The target is the bacterial toxin RelG.

Target sequence: MAQTPYHVKIAPAAQRHIRALPAKNQKTIIKLIEALAINPRPPGVTKIEGMTGLYSEDVNHHRLIYKVEEQEVLLLMVK

Starting nanobody, numbered sequentially along the chain: QVQLAESGGGLVQAGGSLRLSCAASGRPDRIIIMGWFRQAPGKERDFVAGIGWSSGEIYYADSVKGRFTITRDNYKNTLYLQMDSLKPEDTAVYYCKGYFIDRGGLIVYTVWGQGTLVTVSS

Backbone model:
Amino acid sequence: MAQTPYHVKIAPAAQRHIRALPAKNQKTIIKLIEALAINPRPPGVTKIEGMTGLYSEDVNHHRLIYKVEEQEVLLLMVK
Amino acid sequence: QVQLAESGGGLVQAGGSLRLSCAASGRPDRIIIMGWFRQAPGKERDFVAGIGWSSGEIYYADSVKGRFTITRDNYKNTLYLQMDSLKPEDTAVYYCKGYFIDRGGLIVYTVWGQGTLVTVSS
């Protein structure tokens, strides 16, 4: 059951975090955004309890914090 | 400005094949995902197939799995849909949709093509 890809929006704080990374790491983050647009709830993702639609995912030495609503993903932080 | 142009639609008998193309032009920003959607008369626009542009990961709607093949050519910024074993139920206007991220601003946006009609007769 494939779904329409999610529209990923990047919050201003996440934009600043991404821009502070080396170019190679920025390419890695773009690939992670691609993955979130396809499936924002991959195996192993942490759902933040008590807050609807808020997730944390550790990938490639980065932590992504994002919110999922109605076919949208808002990327809030990149550490 | 990014533009998407579909081609390859037409009239074909059931059991036949068609190949759709979608070319991205206008100095496209980074492509994240490209995909195909279709809209049959009187229905909503439905997802058909998509591909992650850098990863190559492919996703199909259940109704076309095993019959349609999505591919891409990163060099030409072109998306393809090979449609085999076509059924009258596949009759629709087929749209290409792209998900892009602009340079520098990190703004994700989407673009639709104009559509190409596929008619499958019984």
């Amino acid at each position: 059951m494939a779904q329409t890809p999610y529209h990923v929006k990047i919050a201003p704080a996440a934009q600043r975090h991404i821009r502070a990374l080396p170019a190679k790491n920025q390419k890695t983050i773009i690939k992670l955004i691609e993955a979130l647009a396809i499936n924002p709830r991959p195996p192993g993702v942490t759902k933040i309890e008590g807050m609807t639609g808020l997730y944390s995912e550790d990938v490639n030495h980065h932590r992504l914090i994002y919110k999922v609503e109605e076919q949208e993903v808002l990327l809030l932080m990149v550490k | 400005q990014v533009q998407l142009a579909e081609s390859g639609g037409g009239l074909v008998q059931a059991g036949g094949s068609l190949r759709l193309s979608c070319a991205a032009s206008g100095r496209p920003d980074r492509i994240i995902i490209m995909g195909w959607f279709r809209q049959a008369p009187g229905k909503e626009r439905d997802f058909v197939a998509g591909i992650g542009w850098s990863s190559g990961e492919i996703y199909y709607a259940d109704s076309v799995k095993g019959r349609f093949t999505i591919t891409r050519d990163n060099y030409k910024n072109t998306l393809y849909l090979q449609m085999d074993s076509l059924k009258p139920e596949d009759t629709a206007v087929y749209y290409c949709k792209g998900y892009f991220i602009d340079r520098g601003g990190l703004i994700v946006y989407t673009v639709w093509g104009q559509g190409t009609l596929v008619t499958v007769s019984s």

All structures and outcomes here are computed, and none comes from a binding experiment.

## Step 1: Ser55 and Val108

Q: The starting nanobody has no reliable placement on RelG, so its contacts are unknown. What happens on changing its Ser55 to Lys in CDR2 and Val108 to Ile in CDR3?

A: Predicted binding is weaker. The placement stays uncertain, leaving no contacts to explain why.

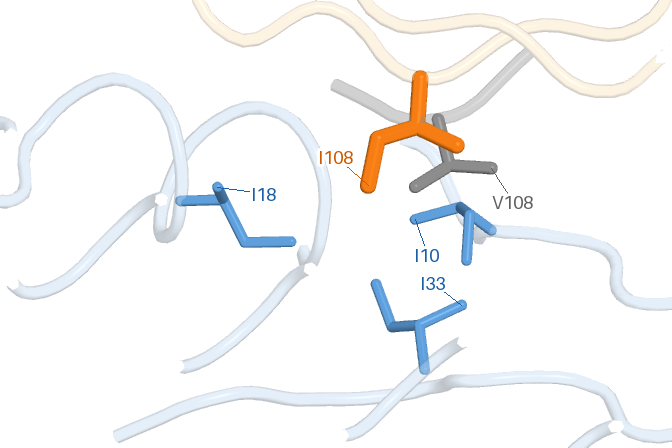
Val108 to Ile near target Ile10, Ile18 and Ile33, with the old binder laid onto the new pose (old side chain gray, new orange, target residues blue). Here and below, any dashes link polar atoms that lie close in one sampled model; the text goes by what most predictions agree on, which may be fewer bonds.

## Step 2: Gly52 and Val108

Q: What if Val108 to Ile is paired instead with Gly52 to Asp in CDR2?

A: This too is expected to be a weaker binder than the start. Its position remains unsettled, and neither change can be singled out.

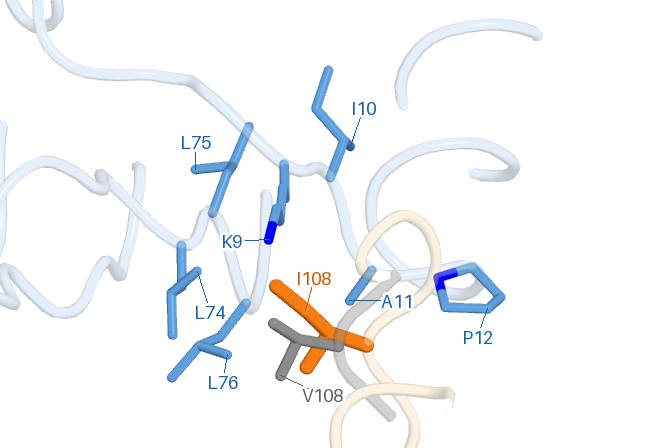
Val108 to Ile near target Lys9 to Pro12 and Leu74 to Leu76, with the old binder laid onto the new pose.

## Step 3: Leu106

Q: Contacts are still unknown. What does Leu106 to Ile, which moves a side-chain branch closer to the CDR3 backbone, do alone?

A: Predicted binding weakens, with no dependable interface to suggest a cause.

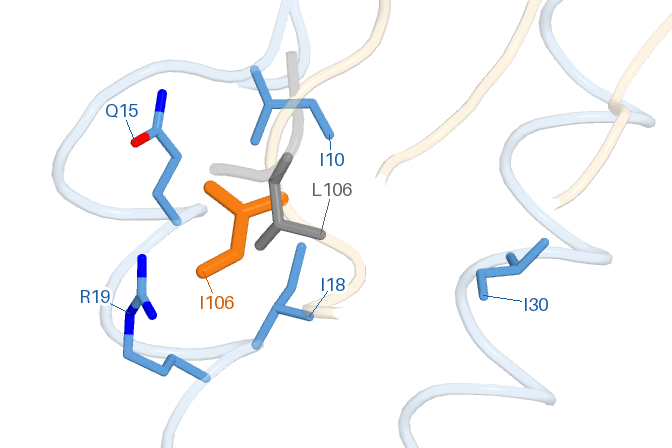
Leu106 to Ile among target Ile10, Gln15, Ile18, Arg19 and Ile30.

## Step 4: Ile33 and Tyr99

Q: How about the nanobody's Ile33 to Leu in CDR1 with Tyr99 to Trp in CDR3, neither with known partners?

A: The result is expected to be a weaker binder, again without a clear placement. The starting sequence remains the working design.

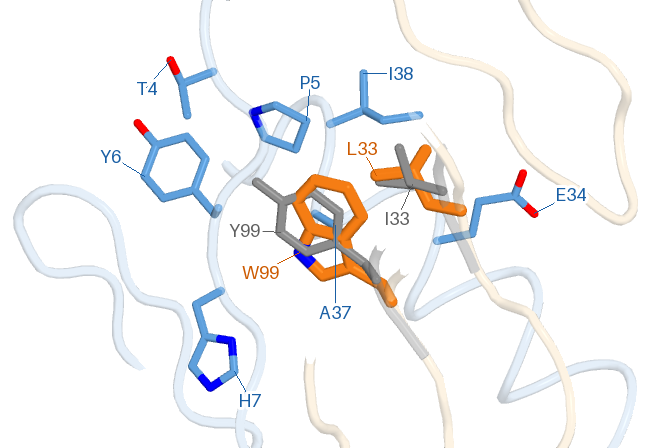
Ile33 to Leu and Tyr99 to Trp beside target Thr4 to His7, Glu34, Ala37 and Ile38.

## Step 5: Gly105

Q: Gly105 in CDR3 has no established contacts either. What follows from Gly105 to Thr?

A: Predicted binding is stronger, and this becomes the working design. An interface can now be read, with the Thr105 backbone hydrogen bonding to target Arg19. Since the side chain does not make that bond, replacing flexible glycine may help by steadying the loop.

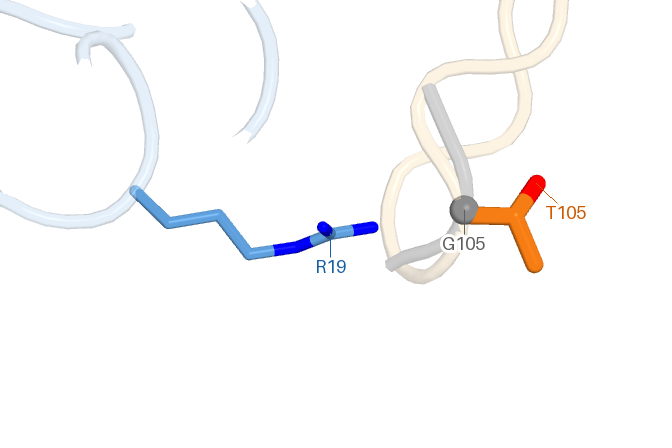
Gly105 to Thr next to target Arg19.

## Step 6: Gly52 and Thr110

Q: Gly52 brushes target Glu34 and Ile38, while Thr110 in CDR3 grazes target His7. What about Gly52 to His with Thr110 to Tyr?

A: Predicted binding is much weaker, and the placement becomes uncertain again. Either new ring could crowd the interface, particularly where glycine left little room.

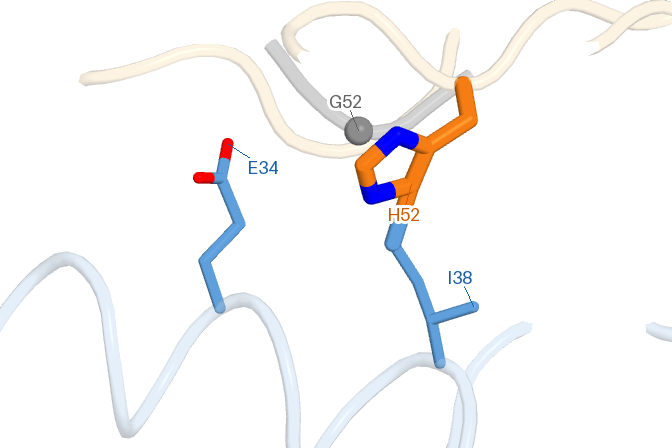
Gly52 to His beside target Glu34 and Ile38.

## Step 7: Arg30 and Ile101

Q: Arg30 in CDR1 and Ile101 in CDR3 both rest against target Ile30. How do Arg30 to Lys and Ile101 to Leu fare?

A: This is expected to be a much weaker binder, with no trustworthy pose. Charge and hydrophobicity are preserved, so side-chain shape may matter at one or both positions.

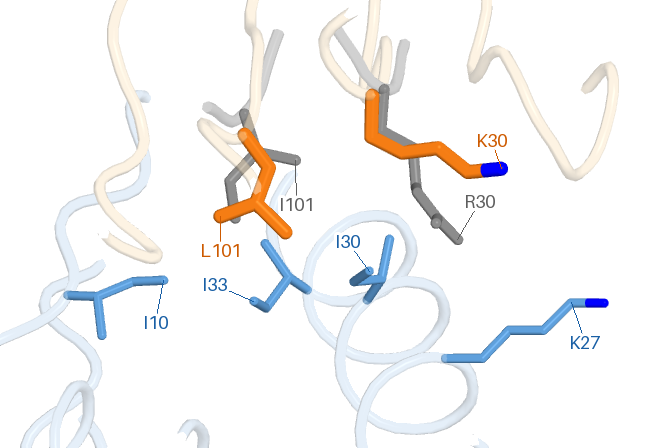
Ile101 to Leu and Arg30 to Lys near target Ile10, Lys27, Ile30 and Ile33.

## Step 8: Tyr99 and Val108

Q: Tyr99 lies against target Pro5, and Val108 against target His7 and Val8. What comes of Tyr99 to Arg with Val108 to Phe?

A: Predicted binding is far weaker, and the nanobody loses its defined position. A charge beside proline or a bulky ring against the target's strand could be responsible.

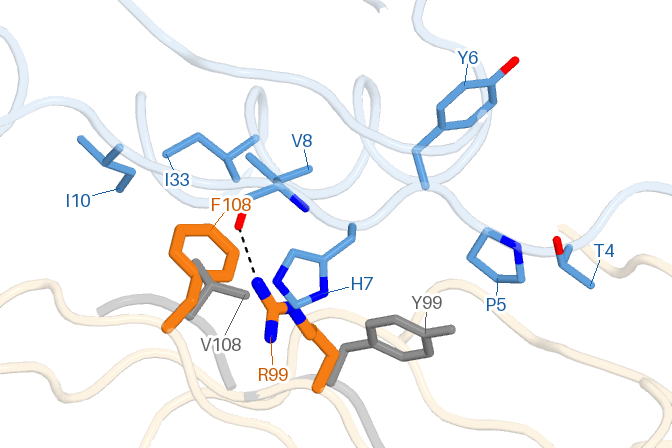
Val108 to Phe and Tyr99 to Arg near target Thr4 to Val8, Ile10 and Ile33.

## Step 9: Ser55 and Tyr99

Q: Ser55 hydrogen bonds to target Glu34 through backbone and side chain, and Tyr99 touches target Pro5. What if we change Ser55 to Phe and Tyr99 to Phe?

A: A much weaker binder is expected, and no reliable pose remains. Both changes remove a hydroxyl. The serine's is the likelier loss, as it was bonded to the glutamate.

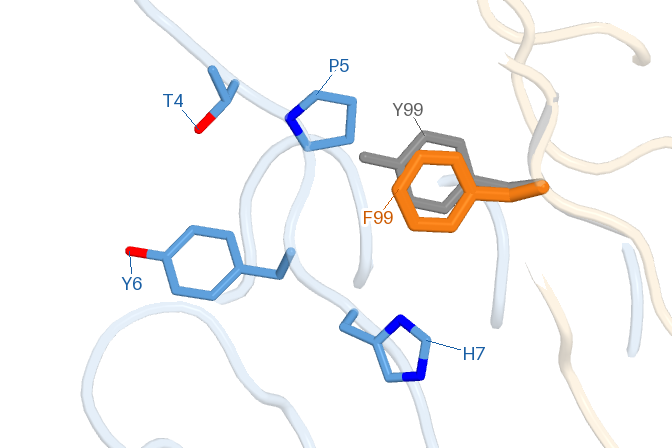
Tyr99 to Phe beside target Thr4, Pro5, Tyr6 and His7.

## Step 10: Ile58 and Tyr99

Q: Ile58 in CDR2 has no lasting target contact, while Tyr99 still meets target Pro5. What do Ile58 to Ala and Tyr99 to His do?

A: Together they give stronger predicted binding, and both enter the working design. Ala58 stays clear of RelG, while His99 leans on target His7. The Trp53 backbone and Ser54 gain hydrogen bonds to target Glu34, and Val108 reaches target Ile10. The smaller ring may fit better, or alanine may let CDR2 settle.

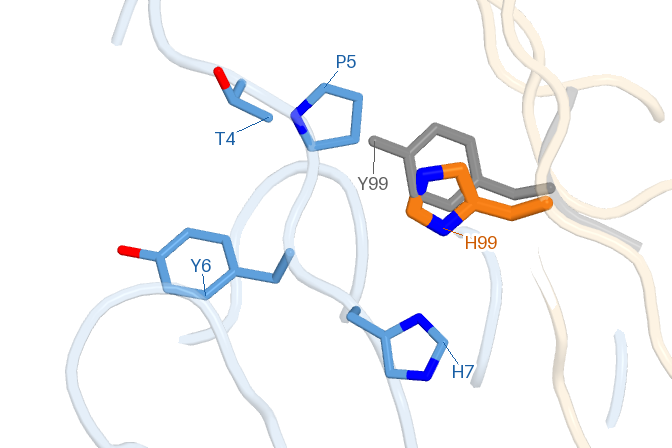
Tyr99 to His beside target Thr4, Pro5, Tyr6 and His7.

## Step 11: Ile32 and Ile33

Q: In CDR1, Ile32 contacts target Ile33 and Glu34, and the nanobody's Ile33 contacts target Pro5, Ala37 and Ile38. What about Ile32 to Leu with Ile33 to Val?

A: This is expected to be a much stronger binder, and both changes are kept. Leu32 only skims target Ile30, Ile33 and Glu34, and Val33 retains just target Pro5. His99 now touches that proline too, and Arg103 replaces Ile101 against target Ile30. Lighter CDR1 contact does not itself explain the gain, though it may let neighboring loops seat better.

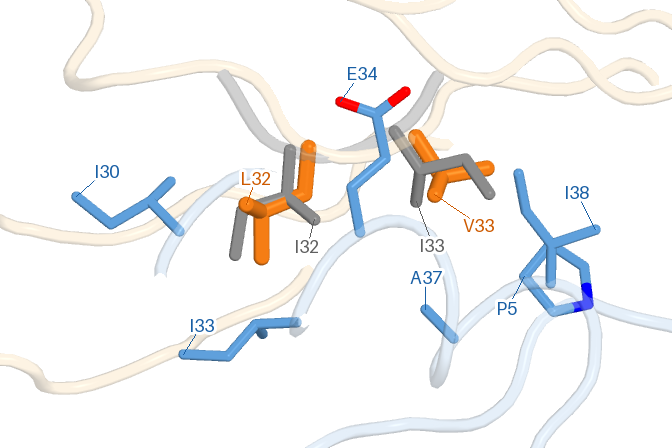
Ile33 to Val and Ile32 to Leu near target Pro5, Ile30, Ile33, Glu34, Ala37 and Ile38.

## Step 12: Leu106

Q: Leu106 now nestles against target Gln15, Ile18 and Arg19. How does Leu106 to Ile fare in this setting?

A: Predicted binding is weaker, as in step 3. Ile106 keeps those partners and adds target Ile10, but the Gly104 backbone loses its hydrogen bond to target Arg19, and Ile101 replaces Arg103 against target Ile30. Branching next to the backbone may distort the loop.

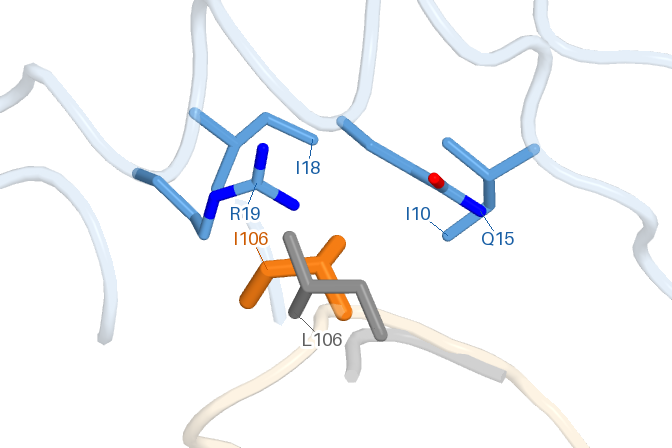
Leu106 to Ile among target Ile10, Gln15, Ile18 and Arg19.

## Step 13: Leu106

Q: With the same contacts to target Gln15, Ile18 and Arg19, what does Leu106 to His do?

A: It is expected to make a far weaker binder, whose placement is unclear. A rigid, polar ring probably suits the surface around target Ile18 poorly.

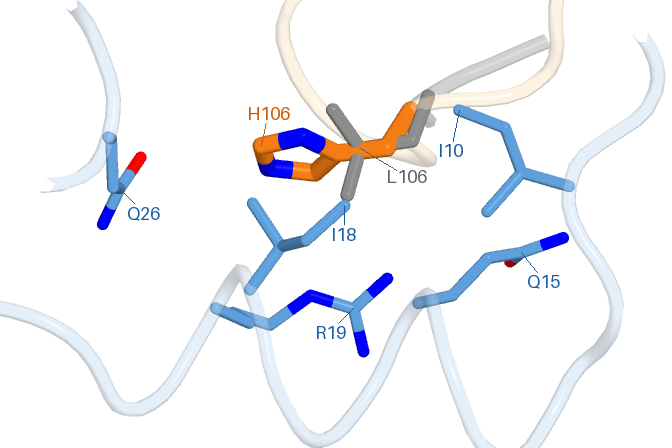
Leu106 to His among target Ile10, Gln15, Ile18, Arg19 and Gln26.

## Step 14: Leu32 and Trp53

Q: Leu32 lightly touches target Ile30, Ile33 and Glu34, and the Trp53 backbone bonds to that glutamate. What follows from Leu32 to Asn with Trp53 to His?

A: Predicted binding is much weaker, and the pose is no longer dependable. Asparagine may be too polar beside the target's isoleucines, or tryptophan's bulk may support CDR2.

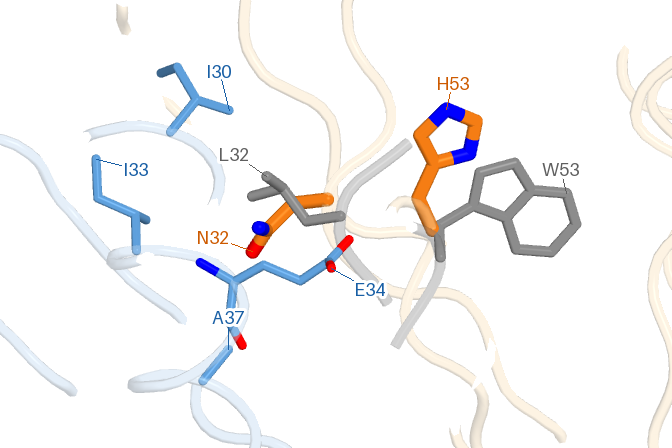
Leu32 to Asn and Trp53 to His near target Ile30, Ile33, Glu34 and Ala37.

## Step 15: Glu57 and Thr110

Q: Glu57 in CDR2 just reaches target Ile38, and Thr110 grazes target His7. What about Glu57 to Phe with Thr110 to Leu?

A: A stronger binder is expected, and both changes join the working design. Phe57 sits against target Ile38 and Leu110 against target His7. His99 trades its contact with that histidine for a hydrogen bond to the target's Tyr6 backbone, while Val108 gains contact and a backbone hydrogen bond with target His7. Nonpolar side chains plausibly cover these edges better, though their separate contributions are unknown.

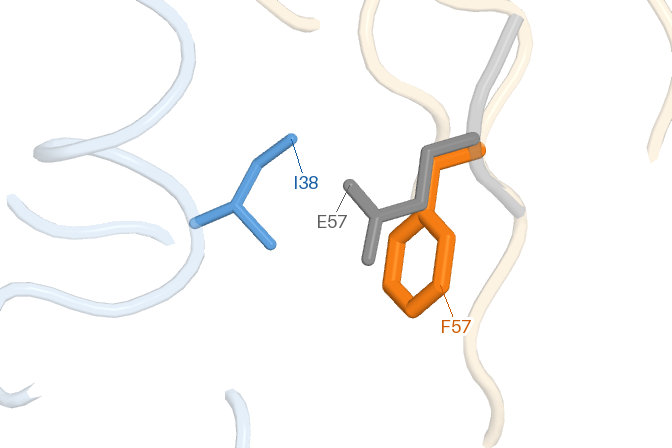
Glu57 to Phe beside target Ile38.

## Step 16: Arg30 and Thr105

Q: Arg30 rests on target Ile30, and the Thr105 backbone bonds to target Gln15 and Arg19. What happens with Arg30 to Lys and Thr105 to Ile?

A: Predicted binding is about the same, and neither change is kept. Lys30 only brushes target Ile30, which Ile101 touches again. Ile105 preserves the backbone bonds, suggesting threonine's hydroxyl is dispensable. Lysine's acceptance here also hints that Ile101 to Leu was the trouble in step 7, although the surrounding sequence has changed.

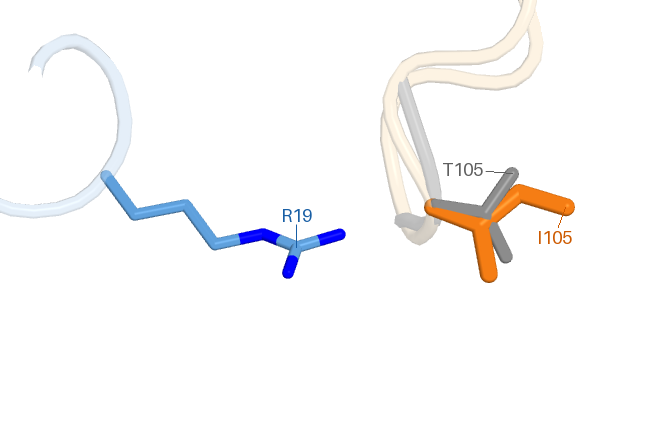
Thr105 to Ile next to target Arg19.

## Step 17: Leu106 and Ile107

Q: Leu106 contacts target Gln15, Ile18 and Arg19, with a backbone bond to the glutamine, while Ile107 has no consistent partner. What about Leu106 to Met with Ile107 to Val?

A: Predicted binding is essentially unchanged, so the working design stays. Met106 keeps leucine's contacts, probably because it is nonpolar and unbranched near the backbone, and Val107 skims target Gln15. Thr105 loses its bond to that glutamine, Val108 shifts from target His7 toward target Ile10, and Ile101 meets target Ile30.

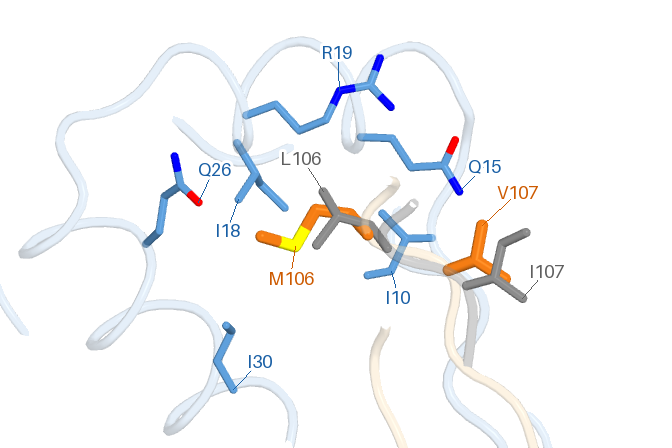
Leu106 to Met and Ile107 to Val near target Ile10, Gln15, Ile18, Arg19, Gln26 and Ile30.

## Step 18: Leu32 and Val108

Q: Leu32 skims target Ile30, Ile33 and Glu34. Val108 touches target His7 and Val8, with a backbone bond to the histidine. What do Leu32 to Pro and Val108 to Ile do?

A: Predicted binding is much weaker. Pro32 presses against target Glu34, and Ile108 keeps the backbone bond but now lies against target Val8 and Ile10. Hydrogen bonds from His99 to target Tyr6 and from Thr105 to target Gln15 disappear. Proline may bend CDR1, or isoleucine may displace CDR3.

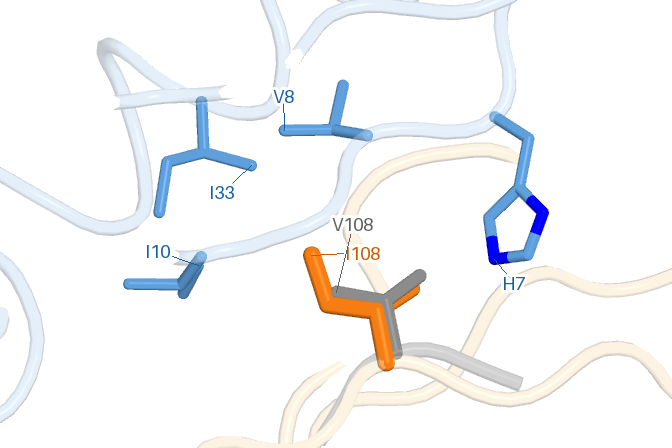
Val108 to Ile near target His7, Val8, Ile10 and Ile33.

## What RelG wants from a binder

The best design comes from step 15 and carries Ile32 to Leu, Ile33 to Val, Glu57 to Phe, Ile58 to Ala, Tyr99 to His, Gly105 to Thr and Thr110 to Leu. It is expected to be a much stronger binder than the start, with a confidently modelled interface.

Final sequence: QVQLAESGGGLVQAGGSLRLSCAASGRPDRILVMGWFRQAPGKERDFVAGIGWSSGFAYYADSVKGRFTITRDNYKNTLYLQMDSLKPEDTAVYYCKGHFIDRGTLIVYLVWGQGTLVTVSS

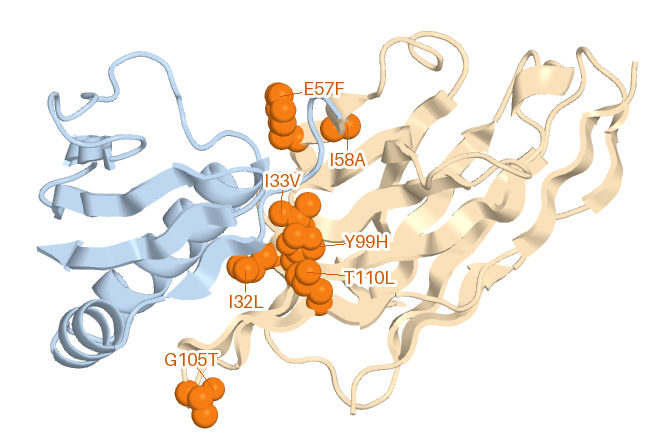
The whole final complex, with the target pale blue, the binder pale orange and side chains that differ from the start as orange spheres.

The predictions favor a CDR3 whose backbone at 104 to 106 hydrogen bonds to target Gln15 and Arg19, with Thr or Ile at 105 and Leu or Met at 106. Along the target's N-terminal stretch, they favor compact His99 and Val108 and nonpolar Leu110, while Val33 and framework Phe37 and Phe47 cover target Gln3 to Pro5.

In CDR2, the Trp53 backbone and the small hydroxyl-bearing Ser54 and Ser55 hold target Glu34, and aromatic Phe57 and Tyr59 cover target Ile38. Nearby, Arg30 and Arg103 lean on target Ile30, with nonpolar Leu32 making only light contact.

The clearest things to avoid are Ile and His at 106, each predicted to weaken binding on its own. Replacing Gly52 or Ser55, enlarging Val108, and putting Asn or Pro at 32 are also disfavored, though those changes were only tried in pairs.